Researcher: Which surface of the target does this antibody Fv cover?

Modeller: It covers a patch of loops, flanked by strands and a little helix, on an SMI1/KNR4 family protein from Actinomycetes. The structures, and each verdict of stronger, weaker or unchanged binding, are computed rather than measured.

Researcher: The target sequence is: MSRIAELWAAGDVPEWDGLYRADGSAREVEIDSAALSWFDLGAPLDLEELLRGDPEGMTTYGIHPDCFAELPDGSGFVCGGDGAHGSEGFFARLDTDRNLVWVVSMGDSNPFEKVEVHGTAARFFNSLGNSIEIDLTDHDFQL

The starting Fv is: VH: QVQLVQSGAEVKKPGASVKVSCKAFGYTFTDYYIHWVRQAPGQGLEWVGWIDPEDGDTNYAQKFQGRVTMTRDTSISTAYMELSRLRSDDTAVYYCARTGDFKGVLAIWGQGTMVTVSS VL: DIQMTQSPSSVSASVGDRVTIACRASESIFVELNWYQQRPGKAPQLLIYAAKKLESGVPSRFSGSGSGTDFTLTINSLQPEDFATYYCQQGLIPPFTFGGGTKLEIK

Predicted starting complex, target first:
């Protein structure tokens, strides 16, 4: 079980902005705060190294009730919500057994409160009504 | 200090309505949801519904749909629950509870309001 | 609606004992499981949220575990003030249903 899968099962996500996959790979995420007018994947991250430097570098996540949906093709679920601090947000993909496939954690996105699924894409809305759209079939999230 | 203070006990006849108030102290009222939960004598806890005090949006358990109305007055930091067409099995203590950071967690509870419905 | 099944409905125990209470959800709720303590004549109080996170001020003899559908509250070395009724509650989606409760009695 990868480190991110262990954190997720324990109710936590990393505090560093990133895309964390269940296979243990991770990448930096860059956003323009809660405006979400752009969302970019950056350089590889090493979550184990980050946690060694700051063992408490995690936050408790909570799934928002309106930000949880089964995918129409039956391949699993998507969800989103908040961290323990009011500017934090996350969104995630789950497999058919509700196990983590990947999670995007962000310190200043604001919480995610709604998700809409259109075919192979999911659009996650934060508390201000701004959104990020992810192509669920694209490893790099590009549309 | 964060607290919720509820209105006093009520005695009602079947077919009447009751309105319970829940006044918030020590925090920004519109930042957190208010849940309502009831407990019949000797029984467990039963979720009635919730309200977002910011915009007044509500969600009610299906059992109470059409009989319960949750409202708030932000000028006095007070939430309300009104239950109509009362029956004897509505006899219960009614609690309000505020969320913590997560909307499904009932972190701060009022003291409860006993509502007795008897013929 | 997500049904929460709690067992046992009651348990008798002595001061110093270790007690375990089970809670099962009808479908996966991830870690969105909360535990409450209710002393006779009092409002419930939050003990544990997110399956295992202790609320501020809760003694460390309380612990929670589980994820998905099966959850456990454990009280190590019972104290006199722990004789109360305990409820689990799912926090994932409305209606935010409770388990039937477990009454912990002194014996």
């Amino acid at each position: 079980m990868s480190r991110i899968a262990e954190l997720w099962a324990a109710g936590d996500v990393p505090e560093w902005d990133g895309l964390y996959r269940a296979d243990g790979s991770a990448r930096e995420v860059e956003i323009d705060s809660a405006a979400l007018s752009w969302f970019d994947l950056g350089a590889p991250l090493d979550l184990e190294e980050l946690l060694r430097g700051d063992p408490e570098g995690m936050t408790t996540y909570g799934i928002h009730p309106d930000c949880f949906a089964e995918l129409p093709d039956g391949s699993g679920f998507v969800c989103g919500g908040d961290g323990a601090h009011g500017s934090e947000g996350f969104f995630a993909r789950l497999d058919t057994d509700r196990n983590l496939v990947w999670v995007v954690s962000m310190g200043d996105s604001n919480p995610f409160e709604k998700v809409e699924v259109h075919g192979t894409a999911a659009r996650f809305f934060n508390s201000l009504g701004n959104s990020i759209e992810i192509d669920l079939t694209d490893h790099d999230f590009q549309l | 200090q964060v607290q919720l203070v509820q209105s006093g006990a009520e005695v009602k006849k079947p077919g009447a309505s009751v309105k319970v108030s829940c006044k918030a102290f020590g925090y920004t009222f519109t930042d957190y949801y208010i849940h309502w939960v009831r407990q019949a004598p000797g029984q467990g806890l039963e979720w009635v519904g919730w309200i977002d005090p910011e915009d007044g949006d509500t969600n009610y358990a299906q059992k109470f749909q059409g009989r319960v109305t949750m409202t708030r007055d932000t000028s006095i930091s007070t939430a309300y629950m009104e239950l109509s067409r009362l029956r004897s099995d509505d006899t219960a203590v009614y609690y309000c509870a505020r969320t913590g950071d997560f909307k499904g967690v009932l972190a701060i509870w009022g003291q409860g309001t006993m509502v007795t419905v008897s013929s | 609606d997500i049904q929460m099944t709690q067992s046992p409905s009651s348990v008798s125990a002595s001061v110093g004992d270790r007690v375990t209470i089970a809670c099962r959800a009808s479908e996966s709720i991830f870690v969105e499981l909360n535990w409450y303590q209710q002393r006779p004549g009092k409002a419930p109080q939050l003990l544990i949220y997110a399956a295992k996170k202790l609320e501020s001020g809760v003694p460390s003899r309380f612990s929670g575990s589980g994820s998905g559908t099966d959850f456990t509250l454990t009280i190590n070395s019972l104290q006199p003030e722990d004789f109360a009724t305990y409820y689990c509650q799912q926090g994932l989606i409305p209606p935010f249903t409770f388990g039937g409760g477990t009454k912990l009695e002194i014996k």

Numbering is sequential along each chain, with antibody residues marked heavy or light. What does light E32->R/Y49->L/I93->V do?

Modeller: Predicted affinity falls sharply. In the starting design, light E32 hydrogen-bonds to the backbone of target I63, light I93 grazes target P65, and framework residue light Y49 makes no steady contact. The candidate cannot be placed reliably, so its new contacts are unknown. Charge reversal at light 32 is a plausible cause, but is not isolated.

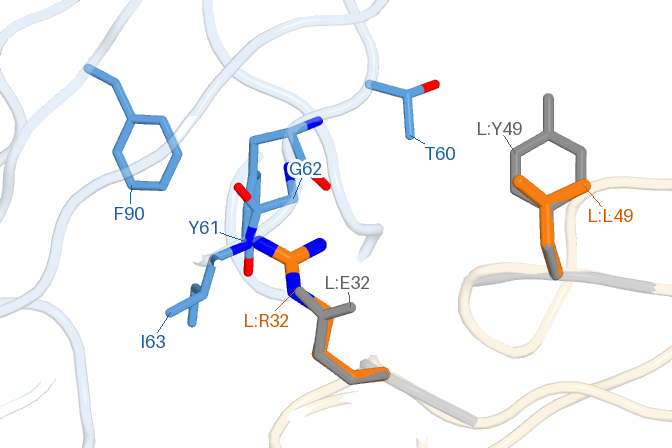
Light E32->R/Y49->L is laid onto the earlier pose near target T60, Y61, G62, I63 and F90, with old side chains gray, new ones orange and target residues blue. Dashes in these pictures mark polar contacts in a single prediction; the text counts only contacts that most of the models share.

Researcher: What about light A50->R/F96->V?

Modeller: This is a far poorer predicted binder than the start. Light A50 originally brushes target T60, and light F96 rests on target P65. No dependable binding geometry emerges afterwards. Arginine may crowd the space around alanine, or valine may be too short to cover the proline.

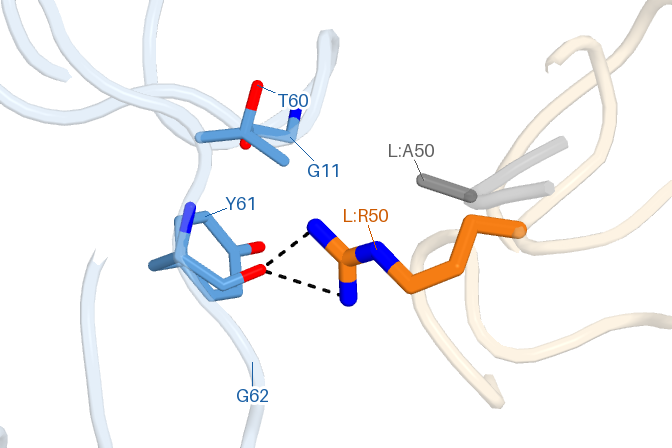
Light A50->R is shown with target G11, T60, Y61 and G62.

Researcher: And heavy F102->Y/light S28->G/light L92->Q?

Modeller: The modelled interface deteriorates severely. Beforehand, heavy F102 lies across target T60, Y61, G62, D82 and G83, light S28 makes a backbone hydrogen bond to target R98, and light L92 touches target I63. The mutations make two hydrophobic side chains more polar and add a flexible glycine. Any could matter, and the candidate's placement is too uncertain to tell.

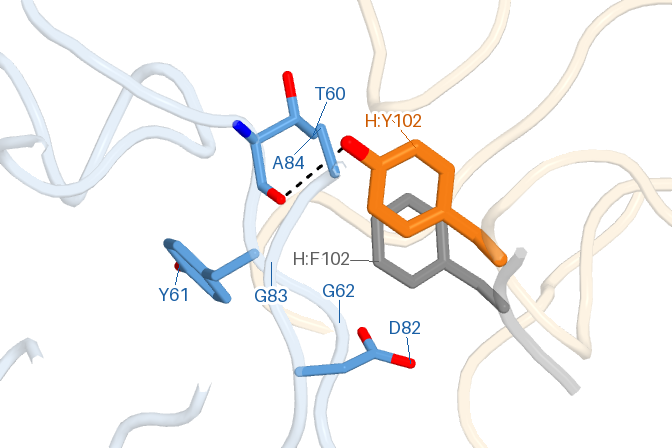
Heavy F102->Y is shown with target T60, Y61, G62, D82, G83 and A84.

Researcher: How does light F30->K fare alone?

Modeller: It is expected to reduce affinity greatly. Light F30, in CDR-L1, sits against target I63, F68, L94 and R98. Lysine leaves no trustworthy arrangement to inspect, but a positive charge probably suits neither the hydrophobic residues nor the arginine. The start remains the current lead.

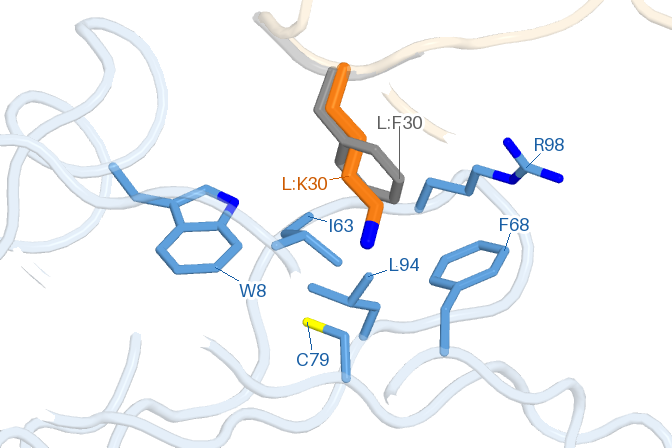
Light F30->K is laid onto the earlier pose among target W8, I63, F68, L94 and R98.

Researcher: And light F30->L?

Modeller: Predicted affinity rises substantially. Leucine keeps the contacts with target I63, L94 and R98, and gives up target F68, which light I93 now meets. Considering lysine too, I infer that this site prefers a hydrophobic side chain and accommodates leucine more easily than a ring. This candidate becomes the current lead.

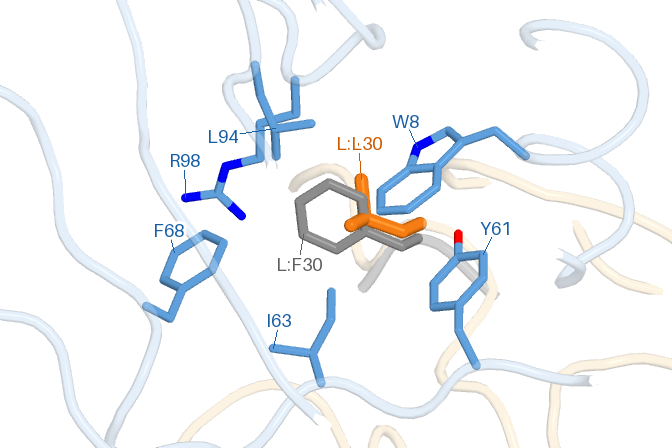
Light F30->L is shown among target W8, Y61, I63, F68, L94 and R98.

Researcher: What happens with light E32->Q/K52->V/P94->T?

Modeller: The modelled interface improves. Light Q32 lies against target I63, where glutamate made a backbone hydrogen bond. Light V52 and T94 only skim target A10 and P65, respectively, which their predecessors contacted more fully. These contacts do not explain the gain, and no single mutation can take credit. All three carry forward.

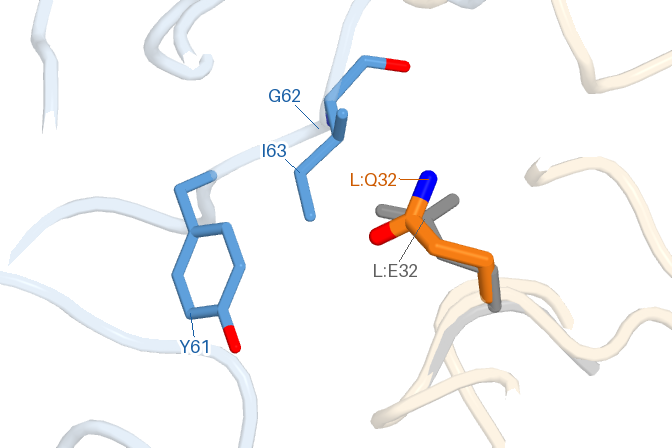
Light E32->Q is shown beside target Y61, G62 and I63.

Researcher: How about heavy F102->R/light S28->E/light G91->V?

Modeller: Predicted affinity falls far below that of the current lead. Heavy R102 forms a salt bridge with target D82 and a hydrogen bond to the target T60 backbone, but loses the ring's contacts with target Y61, G83 and A84. Light E28 holds target R98 as serine did, while light V91 loses glycine's faint contacts with target I63 and P65.

Elsewhere, heavy K103 gains a salt bridge to target E113 and light K53 a hydrogen bond to target T60. However, heavy Y33 loses its hydrogen bond to target H64, and light L30 leaves target I63 and L94. The new polar links apparently cannot replace the lost packing.

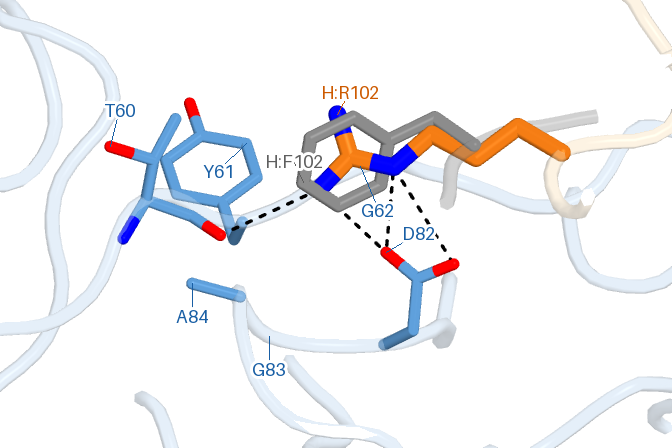
Heavy F102->R is shown with target T60, Y61, G62, D82, G83 and A84.

Researcher: What does heavy K103->H do?

Modeller: Predicted affinity stays about level. Histidine keeps lysine's contact with target H64 and adds target P65, while the hydrogen bond from heavy Y33 to target H64 disappears. Gain and loss may cancel. The current lead keeps lysine.

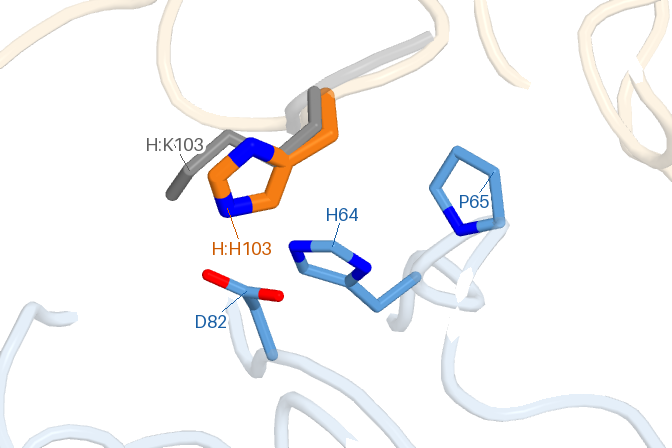
Heavy K103->H is shown near target H64, P65 and D82.

Researcher: And heavy K103->E/light V31->L?

Modeller: That makes a much poorer predicted binder. Heavy E103 still touches target H64 and adds target P65, but brings a negative charge close to target D82. Light V31 contacted target A9, G11 and Y61, whereas leucine retains only the alanine. Light L30 also loses target I63. Repulsion and a poor fit for the larger side chain could both contribute.

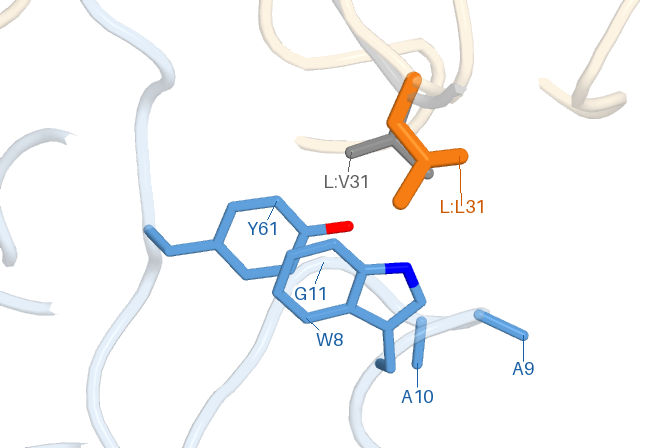
Light V31->L is shown with target W8, A9, A10, G11 and Y61.

Researcher: What about light S28->D/F96->L?

Modeller: The pair is expected to enhance affinity. Light D28 preserves serine's backbone hydrogen bond and packing with target R98, whose charge it may complement. Light L96 covers target P65 as phenylalanine did. Heavy W50 gains contact with target H64, and heavy N59 hydrogen-bonds to target D66.

There are apparent costs: heavy D52 approaches the like-charged target E113, light L30 loses target I63, and light V31 eases away from target G11 and Y61. Both mutations enter the current lead, with their separate effects unknown.

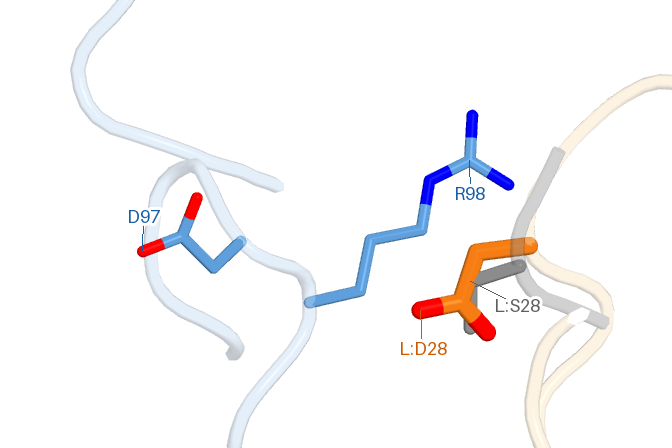
Light S28->D is shown beside target D97 and R98.

Researcher: How does light Q32->K compare?

Modeller: The modelled interface deteriorates greatly. In the current lead, glutamine both touches target I63 and hydrogen-bonds to its backbone. Lysine touches target Y61 and I63, but moves the bond to the target Y61 backbone. Since arginine here also belonged to a much poorer candidate, a long, positive side chain seems unsuitable.

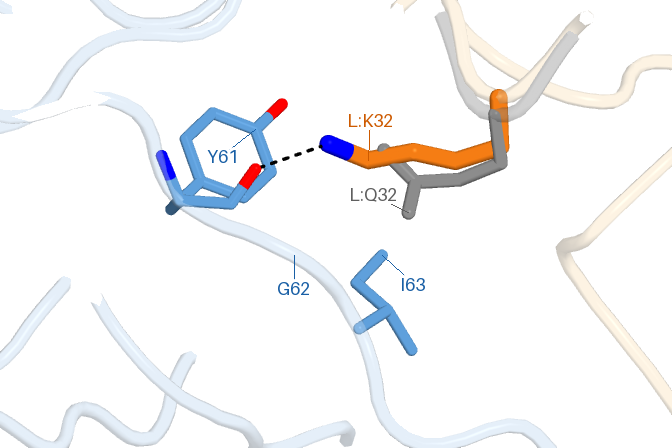
Light Q32->K is shown beside target Y61, G62 and I63.

Researcher: And heavy D101->G?

Modeller: Expected affinity is essentially unchanged. Aspartate rests against target A84, while glycine merely grazes target D82. That side chain seems to contribute little overall, though it stays in the current lead.

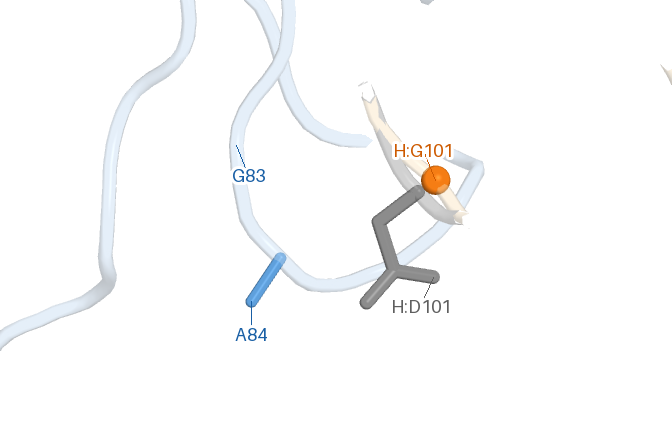
Heavy D101->G is shown near target G83 and A84.

Researcher: What happens with heavy F102->S/light Q32->E?

Modeller: Predicted affinity falls steeply. Serine replaces the ring's broad coverage with just a backbone hydrogen bond to target D82. Heavy K103 loses its salt bridge to that residue and light T94 loses target P65, although light V31 regains target Y61. Light E32 keeps glutamine's contacts with target I63, so the missing ring is the likelier cause, though the added charge may also matter.

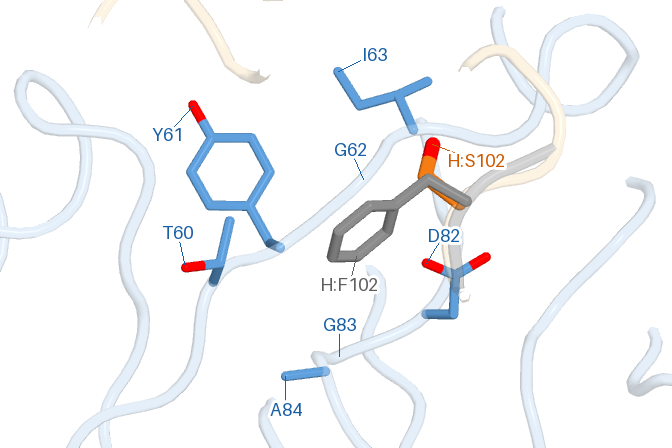
Heavy F102->S is shown with target T60 to I63 and D82 to A84.

Researcher: What about light D28->E/V31->I?

Modeller: This candidate is a poorer predicted binder. Glutamate still touches target R98 but lacks aspartate's backbone hydrogen bond. Isoleucine settles against target G11 and Y61, which valine only brushed, and heavy D101 loses target A84. The missing bond may matter, but light E28 retained it in an earlier candidate, so glutamate alone need not break it.

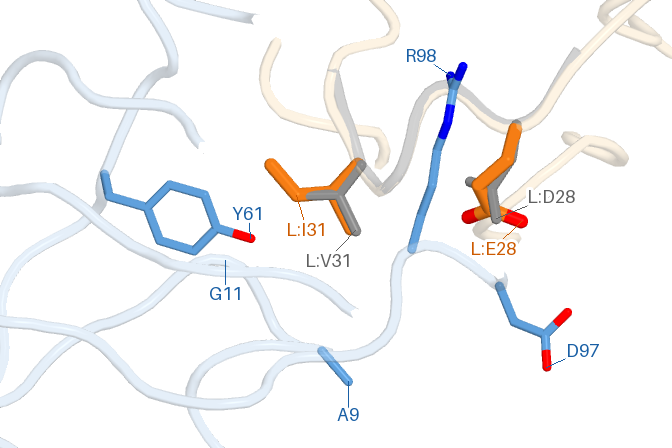
Light D28->E/V31->I is shown with target A9, G11, Y61, D97 and R98.

Researcher: And light L92->P?

Modeller: It is expected to reduce affinity drastically. Leucine, in CDR-L3, covers target I63 and F68, and with proline the Fv has no reliable placement. Proline probably removes that hydrophobic cover and may distort the loop.

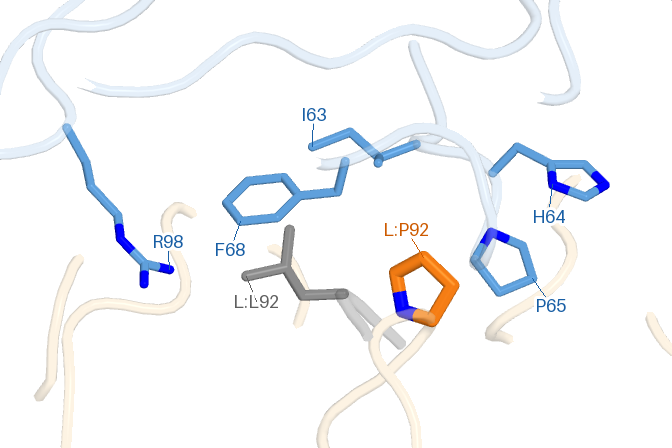
Light L92->P is shown near target I63, H64, P65, F68 and R98.

Researcher: Which design is best overall?

Modeller: The one carrying light S28->D/F30->L/E32->Q/K52->V/P94->T/F96->L, with the heavy chain unchanged. It is a far better predicted binder than the start, and its interface is modelled with confidence.

Its sequence is: VH: QVQLVQSGAEVKKPGASVKVSCKAFGYTFTDYYIHWVRQAPGQGLEWVGWIDPEDGDTNYAQKFQGRVTMTRDTSISTAYMELSRLRSDDTAVYYCARTGDFKGVLAIWGQGTMVTVSS VL: DIQMTQSPSSVSASVGDRVTIACRASEDILVQLNWYQQRPGKAPQLLIYAAVKLESGVPSRFSGSGSGTDFTLTINSLQPEDFATYYCQQGLITPLTFGGGTKLEIK

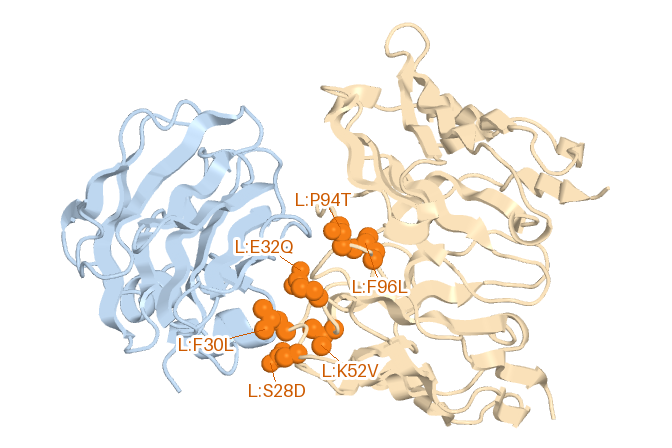
The whole final complex shows the target in pale blue and the binder in pale orange, with side chains that differ from the start as orange spheres.

Researcher: What does this target want from a binder?

Modeller: The predictions favor well-fitted hydrophobic side chains: phenylalanine at heavy 102 across target T60 to G62 and D82 to A84, leucine at light 30 against target L94 and R98, and leucine at light 92 over target I63 and F68. Light L96 and heavy W50 cover target P65. Single mutations support the choices at light 30 and 92, while the case for heavy F102 rests on combinations.

Around these, the favored design offers glutamine at light 32 to the target I63 backbone, acidic light E27 and D28 to target R98, and basic light K53 and heavy K103 to target D12 and D82, respectively. Heavy 103 also tolerates histidine, and heavy 101 glycine.

The predictions disfavor lysine at light 30 or 32 and proline at light 92. Less certainly, they argue against an acid at heavy 103, a larger residue at light 31, and trading the heavy F102 ring for polar contacts.